A nanobody against a DUF370 domain-containing protein from Bacillota

The starting design was a 113-residue nanobody, modelled with its binding loops against helices and strands of the target. All structures and binding changes here came from a computational model that assessed predicted interfaces, and none was measured.

Target sequence: MFLHLGNDKLVPLREVIALFDLTETNAALNNDFLQMAKEAGFMIELTDEPVSCVITDKTIYLSPVSCGTLKARAEKRSWGM

Starting nanobody, numbered sequentially rather than by an antibody scheme: EVQLVESGGGVVQPGGSLRLSCVASRITFGLAFMAWYRQTPGNQRDWLATIMKGGRTNYADSVKGRFTVSRDNAKNTVYLQMNSLRPEDTALYYCRDIVNGYWGQGTLVTVSS

Structure prediction before any mutation:
């Protein structure tokens, strides 16, 4: 069971902890977090223009796929359940 | 919201050791990205170490080799093992939930010759 993050990146769905929408007006509240993750080497930027942040237990991804789309993809992992 | 409580601070002689604990309650996101900081009077809080839920860590050069961050996910607890303590390590020590931006109240460490 994998979540497609865009740019051909798949991550195990069980490792996904949280999804953040980077297009919201409160994105500035996450600047310190994003800077710390980048400086620590825990971040992978899948695009120059990210719209979402995906936190897994190992890595923080900046993704071109919207938070709403990622949530819908995660919910579809169960066959129409 | 997350509530963070540090403990384990105290008075110790130079060269001594202490282990700090940070216990979290009301957790969202499972403490995905946690950090330790310290602060002396009149100064900004200095970052010391980070730890991800999966165990990846990073350390400030000033404490690398002397301090070790670890976690027990079953207990929602993050630890800071401090060895070879020096007078300049005297500070108020904070844990922080980086993702949510919450800070603990701090625990005082005094290293006194």
């Amino acid at each position: 069971m994998f979540l497609h993050l865009g740019n051909d990146k798949l991550v195990p769905l069980r490792e996904v902890i949280a999804l953040f929408d980077l297009t919201e007006t409160n994105a500035a509240l996450n600047n310190d977090f994003l800077q710390m993750a980048k400086e620590a080497g825990f971040m992978i930027e899948l695009t120059d223009e990210p719209v979402s942040c995906v936190i897994t237990d190992k890595t923080i991804y900046l993704s071109p796929v919207s938070c709403g789309t990622l949530k819908a993809r995660a919910e579809k992992r169960s066959w129409g359940m | 919201e997350v509530q963070l409580v540090e403990s384990g601070g105290g008075v110790v002689q130079p060269g001594g050791s202490l282990r700090l604990s940070c216990v979290a309650s009301r957790i969202t996101f499972g403490l995905a990205f946690m950090a330790w900081y310290r602060q002396t009077p009149g100064n900004q809080r200095d970052w010391l170490a980070t730890i991800m839920k999966g165990g990846r860590t990073n350390y400030a050069d000033s404490v690398k080799g002397r301090f070790t961050v670890s976690r027990d996910n079953a207990k929602n607890t993050v630890y800071l093992q401090m060895n070879s303590l020096r007078p300049e390590d005297t500070a108020l020590y904070y844990c922080r939930d980086i993702v949510n931006g919450y800070w603990g109240q701090g625990t005082l460490v005094t290293v006194s010759s």

In CDR1, the binder's Phe29 rested on target Ala18 and Phe20, while its Phe33 lay among the target's Phe33, Met36, Ala37, Phe42 and Ile60. CDR2 ran alongside target residues 57 to 60. From CDR3, Arg96 paired with target Asp32, and Ile98 and Val99 met nonpolar side chains. Each variant was compared with the parent sequence, the best design up to that point.

The first variant, A32W+G54E, was expected to be a much weaker binder and had no reliable pose. The binder's Ala32 had touched target Ile17, and Gly54 had made a backbone hydrogen bond with Asp57. Tryptophan may have been too bulky, or glutamate repelled by that aspartate.

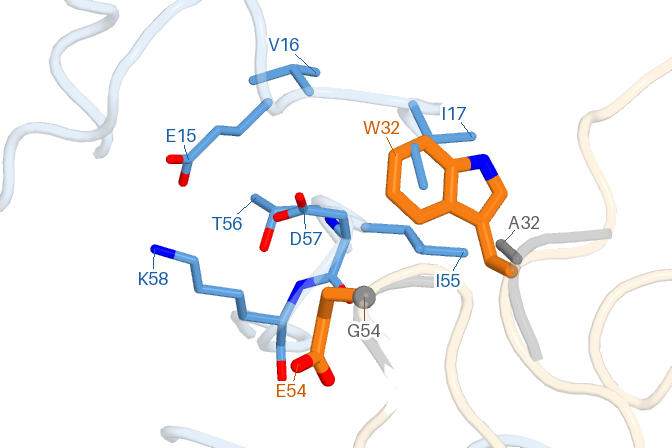
A32W+G54E laid onto the parent's pose near target Ile17 and Asp57, with old side chains gray, new ones orange and target residues blue. The close-ups each come from a single predicted structure, whose polar contacts are dashed; some don't hold up in repeat predictions, and the text doesn't count them.

With R96S+I98Y, predicted affinity was lower. Tyr98 kept isoleucine's contacts with target Phe33 and Met36 and also reached Asp32, but Ser96 was left without a steady partner. Losing the salt bridge to Asp32 was a plausible cost.

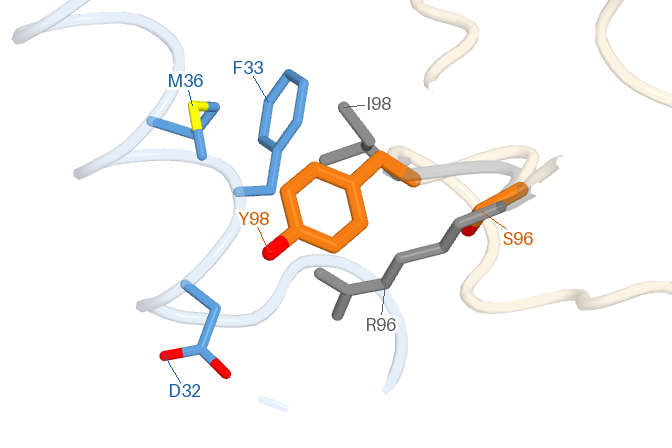
R96S+I98Y beside target Asp32, Phe33 and Met36.

G54L+N58R was computed to be strongly unfavorable, and the model could not place the binder with confidence. Leucine added bulk where the binder's Gly54 met the target backbone, and arginine put a long, charged chain where Asn58 had rested on target Ala40. Either could have disturbed CDR2.

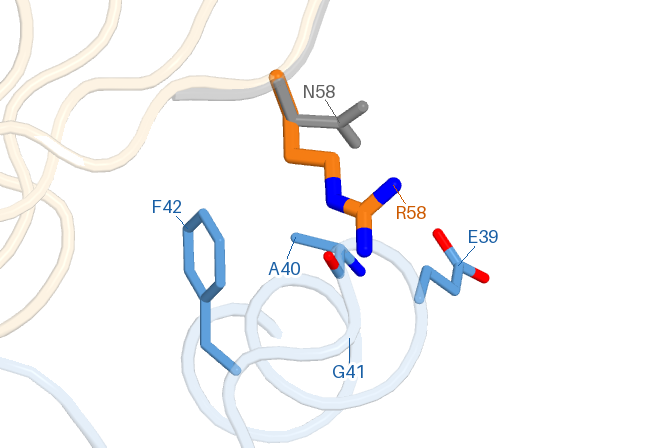
N58R laid onto the parent's pose near target Ala40, Gly41 and Phe42.

For T57V+R96V, predicted affinity fell sharply. Binder position 57 only grazed target Phe42 before and after, while Val96 traded the Asp32 salt bridge for contact with Met36. The binder's Phe29, Phe33 and Met52 also lost contacts, suggesting a wider loosening.

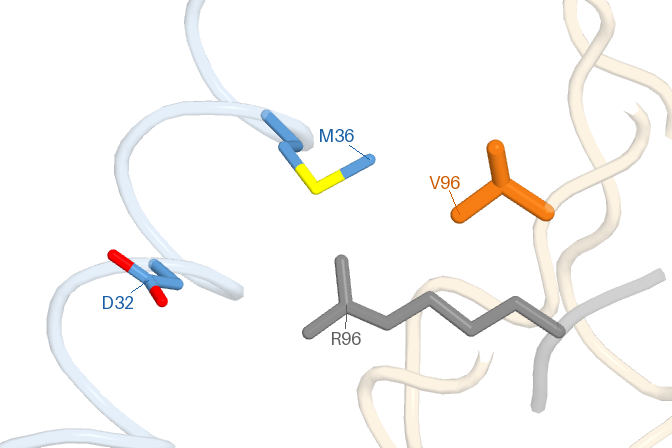
R96V beside target Asp32 and Met36.

I98A+V99I was expected to enhance affinity and became the parent sequence. Ala98 gave up target Phe33, stayed against Met36 and gained a backbone hydrogen bond to Asn30. Ile99 met the same Phe20, Phe33 and Ile55 as valine had. A smaller residue at 98 may have let CDR3 settle closer, though neither mutation was tested alone.

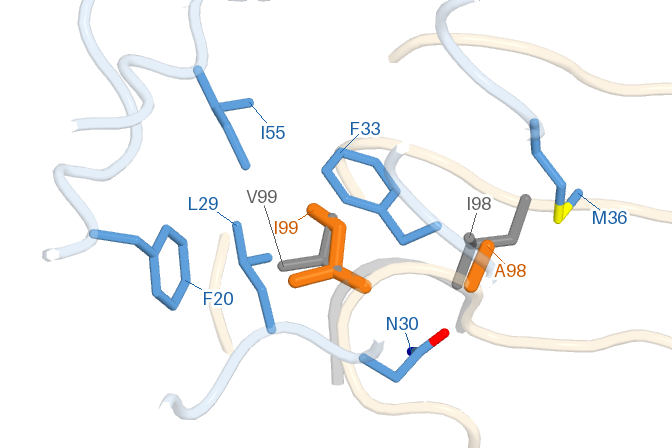
I98A+V99I among target Phe20, Asn30, Phe33, Met36 and Ile55.

R56T+N100A gave a lower predicted affinity. The binder's Arg56 had hydrogen-bonded to the backbone of target Gly41 and Lys58, whereas the shorter threonine kept only the packing against Phe42. Position 100 remained at the fringe. New contacts from binder Met52 and Asn58 apparently did not compensate.

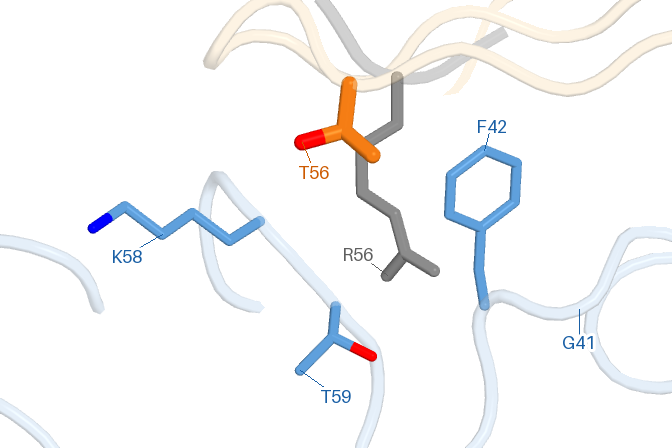
R56T near target Gly41, Phe42 and Lys58.

Next came M52S+G54K, expected to be a far weaker binder, with no dependable pose. The binder's Met52 had nestled against target Phe42, Lys58, Thr59 and Ile60, a space serine could hardly fill. Lysine at 54 offered a charge complementary to Asp57, but also bulk beside a backbone hydrogen bond.

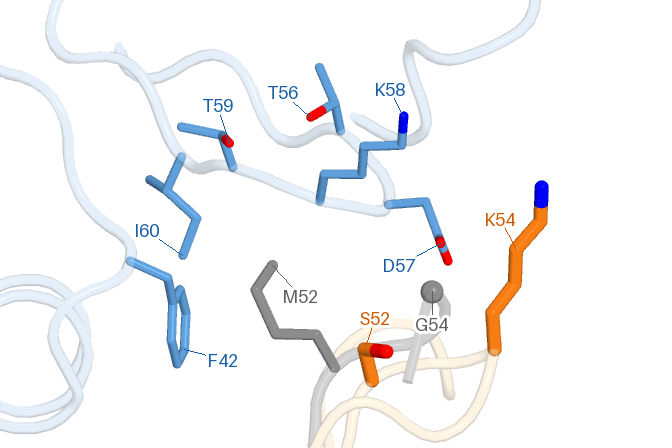
M52S+G54K near target Phe42, Asp57, Lys58, Thr59 and Ile60.

M52Y+I99T was likewise computed to be highly unfavorable, and its placement was uncertain. A rigid ring may not have fitted where methionine could bend, and threonine brought a hydroxyl to the oily patch of target Phe20, Phe33 and Ile55.

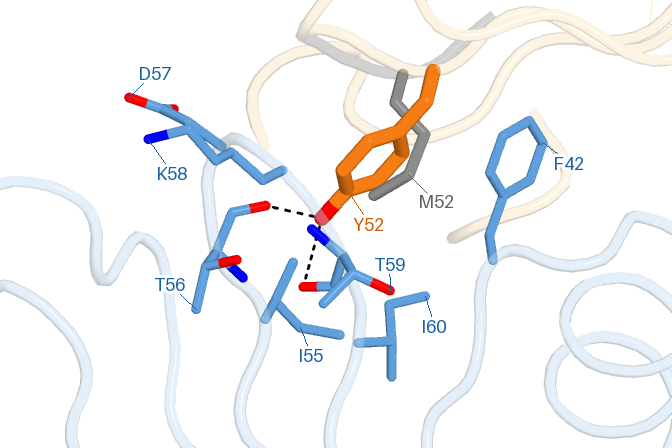
M52Y near target Phe42, Lys58, Thr59 and Ile60.

K53R+R96D was expected to reduce affinity. Arg53 stayed on target Ile17 and turned lysine's contact with Asp57 into a salt bridge. Asp96, however, made no lasting contact and put a negative charge where arginine had paired with target Asp32, which probably outweighed the new bridge.

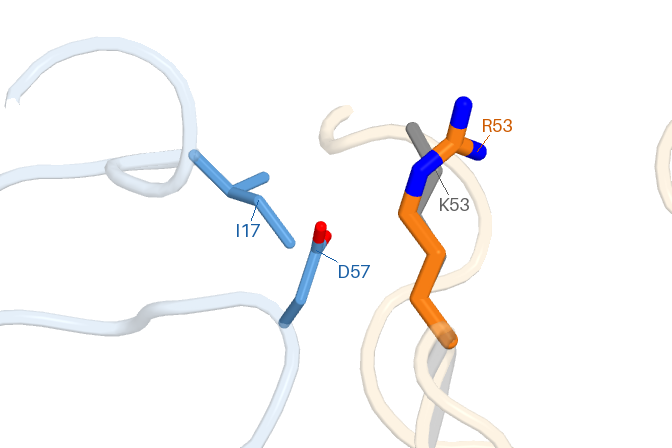
K53R beside target Ile17 and Asp57.

Under G54L+R56S, predicted affinity was far lower. Both new residues hydrogen-bonded to target Asp57, but the pose shifted. Arginine's hold on Gly41 and Phe42 was gone, and the binder's Phe29 left Ala18 and Phe20. The local gains seemed to come at the expense of the wider fit.

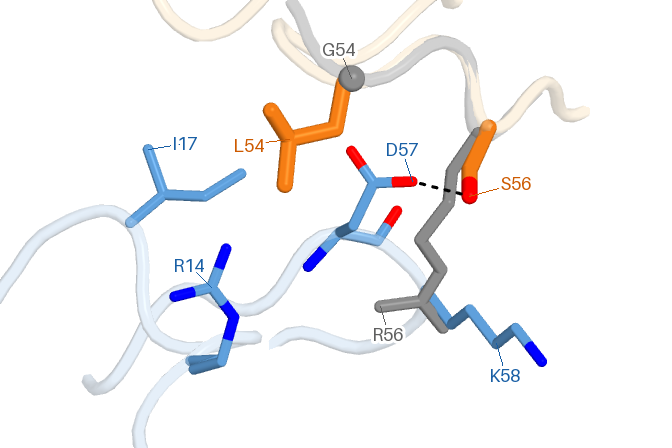
G54L+R56S near target Asp57 and Lys58, with the old binder laid onto the new pose.

The variant T57A+I99L was expected to be a weaker binder. Ala57 remained marginal, and Leu99 touched the same target Phe20, Phe33 and Ile55. Elsewhere, binder Arg56 lost its packing on Lys58 and Asn58 gained a hydrogen bond to Ala40. These contacts did not clearly explain the result.

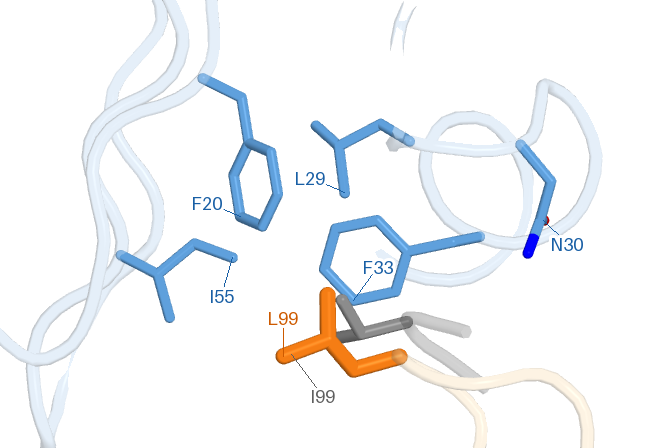
I99L among target Phe20, Phe33 and Ile55.

F33I+R96G was expected to reduce affinity greatly, and no trustworthy pose emerged. It removed both the binder's ring from among target Phe33, Met36, Ala37 and Phe42 and the arginine that paired with Asp32, so the blame could not be divided.

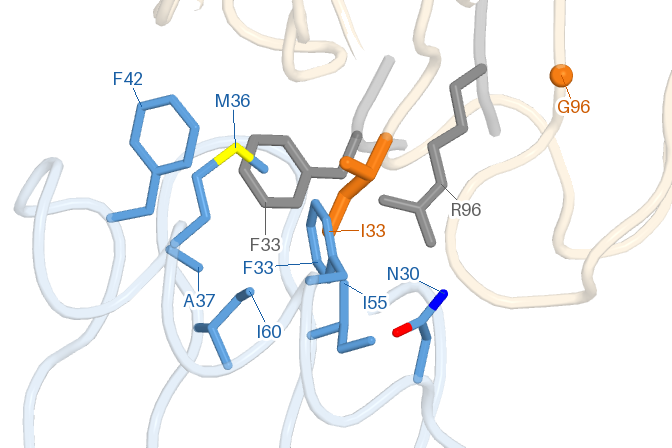
F33I+R96G near target Phe33, Met36, Ala37 and Phe42.

With I99V+G101N, predicted affinity was higher, and this variant became the parent sequence. The restored valine kept target Phe20, Phe33 and Ile55, while Asn101, like glycine before it, only brushed Asn30. Contacts at these positions left the gain unexplained.

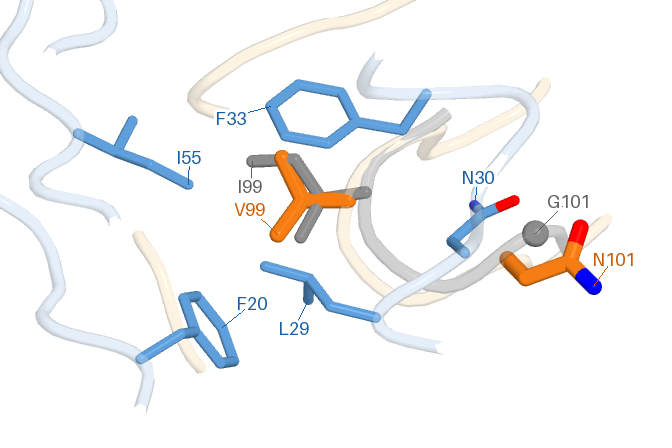
I99V+G101N near target Phe20, Asn30, Phe33 and Ile55.

R96K+V99D was computed to be very unfavorable and yielded no convincing pose. Lysine preserved the positive charge that had faced target Asp32, though with different reach and geometry. Aspartate was the likelier problem, since burying a charge against Phe20, Phe33 and Ile55 would be costly.

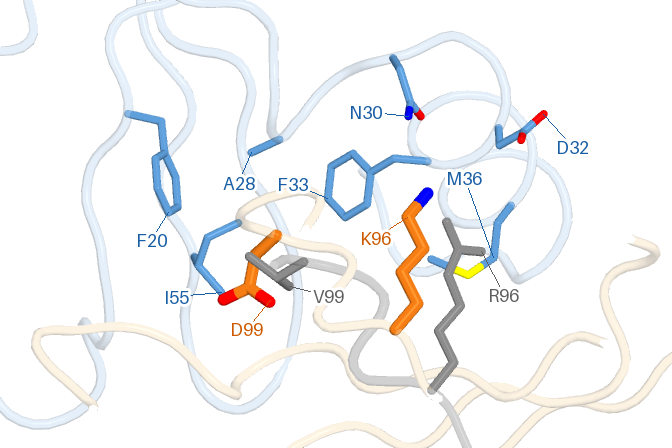
R96K+V99D near target Phe20, Asp32, Phe33 and Ile55.

For F33Y+G54Y, predicted affinity was much lower, with the binding position unresolved. The binder's Phe33 gained only a hydroxyl, but in largely nonpolar surroundings, while a whole ring replaced Gly54 beside target Asp57. Either could have been responsible.

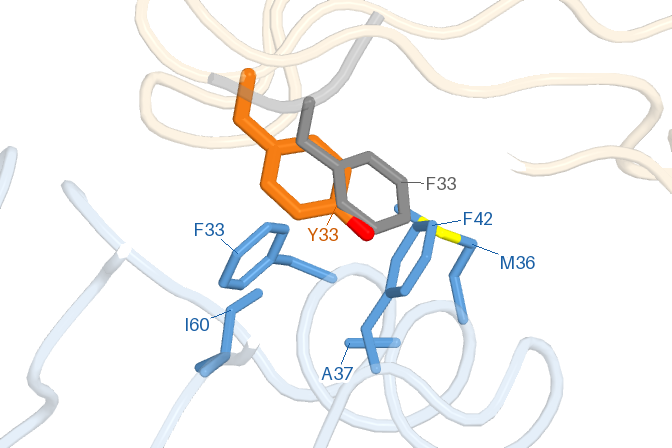
F33Y among target Phe33, Met36, Ala37, Phe42 and Ile60.

M52W+V99R was expected to be a much weaker binder, again without a settled pose. Tryptophan probably crowded methionine's place between target Phe42 and the Lys58 to Ile60 stretch, and arginine brought size and charge to valine's hydrophobic patch.

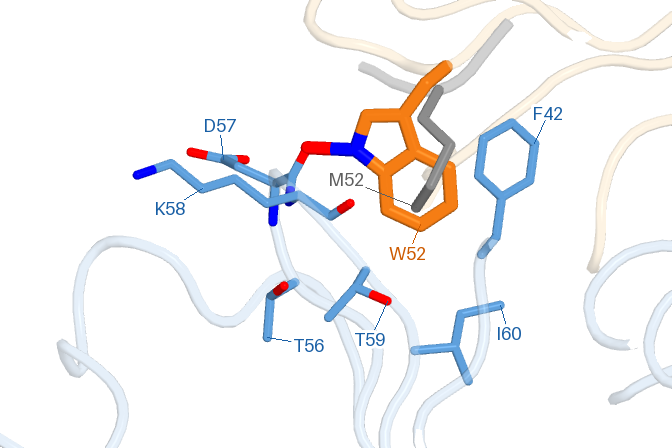
M52W near target Phe42, Lys58, Thr59 and Ile60.

F33V+R96A was expected to reduce affinity severely. The binder's Val33 reached only target Phe33, losing Met36, Ala37, Phe42 and Ile60, and Ala96 could not replace the salt bridge. Binder Trp47 and Thr50 picked up contacts on the target helix, evidently too little to make up the difference.

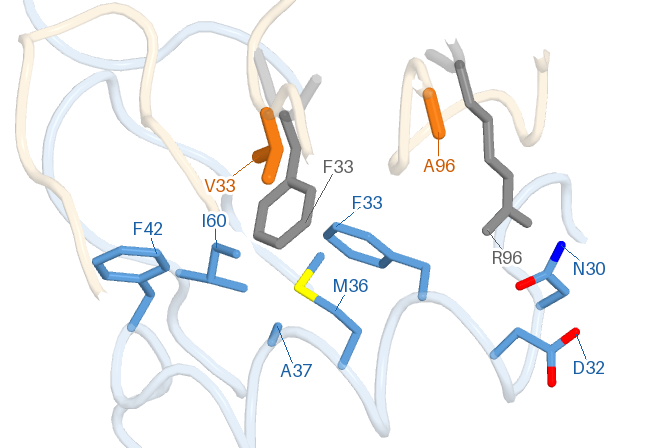
F33V+R96A near target Asp32, Phe33, Met36, Phe42 and Ile60.

M52L+R56G was computed to be strongly unfavorable, and no pose could be assigned with confidence. Leucine kept position 52 hydrophobic but added a branch. Glycine removed the side chain that had lain on target Phe42 and hydrogen-bonded to Gly41, Lys58 and Thr59, so leucine alone could not be judged.

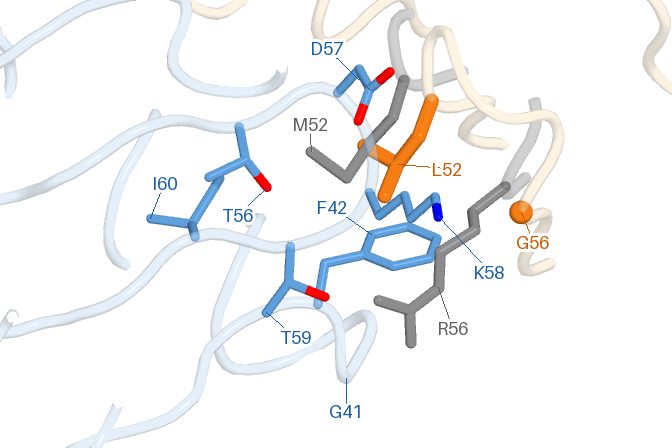
M52L+R56G near target Gly41, Phe42, Lys58 and Thr59.

The best design overall therefore carried I98A+G101N, with position 99 back at valine. It was expected to be a much stronger binder than the starting design, although its modelled interface was only moderately confident.

Final sequence: EVQLVESGGGVVQPGGSLRLSCVASRITFGLAFMAWYRQTPGNQRDWLATIMKGGRTNYADSVKGRFTVSRDNAKNTVYLQMNSLRPEDTALYYCRDAVNNYWGQGTLVTVSS

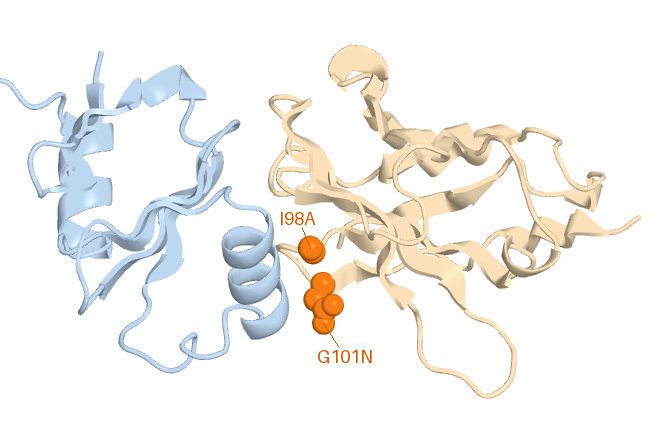
The final complex, with the target pale blue, the binder pale orange and the side chains that differ from the start as orange spheres.

Because mutations came in pairs, the lessons for single positions remained inferences. The predictions favored a hydrophobic core: binder Phe33 against the target helix and Phe42, flexible Met52 beside Ile60, and valine or isoleucine at 99 against Phe20, Phe33 and Ile55, with binder Phe29 alongside. Around that core, they favored Gly54 at the backbone of target Asp57, Arg56 reaching Gly41 and Lys58, and Arg96 paired with Asp32. The best design also had a small alanine at 98 and asparagine at the marginal position 101. The changes to avoid, on these predictions, were polar or charged residues at 99, rings at 52, added bulk at 54, smaller residues at 33, and the loss of either of those arginines.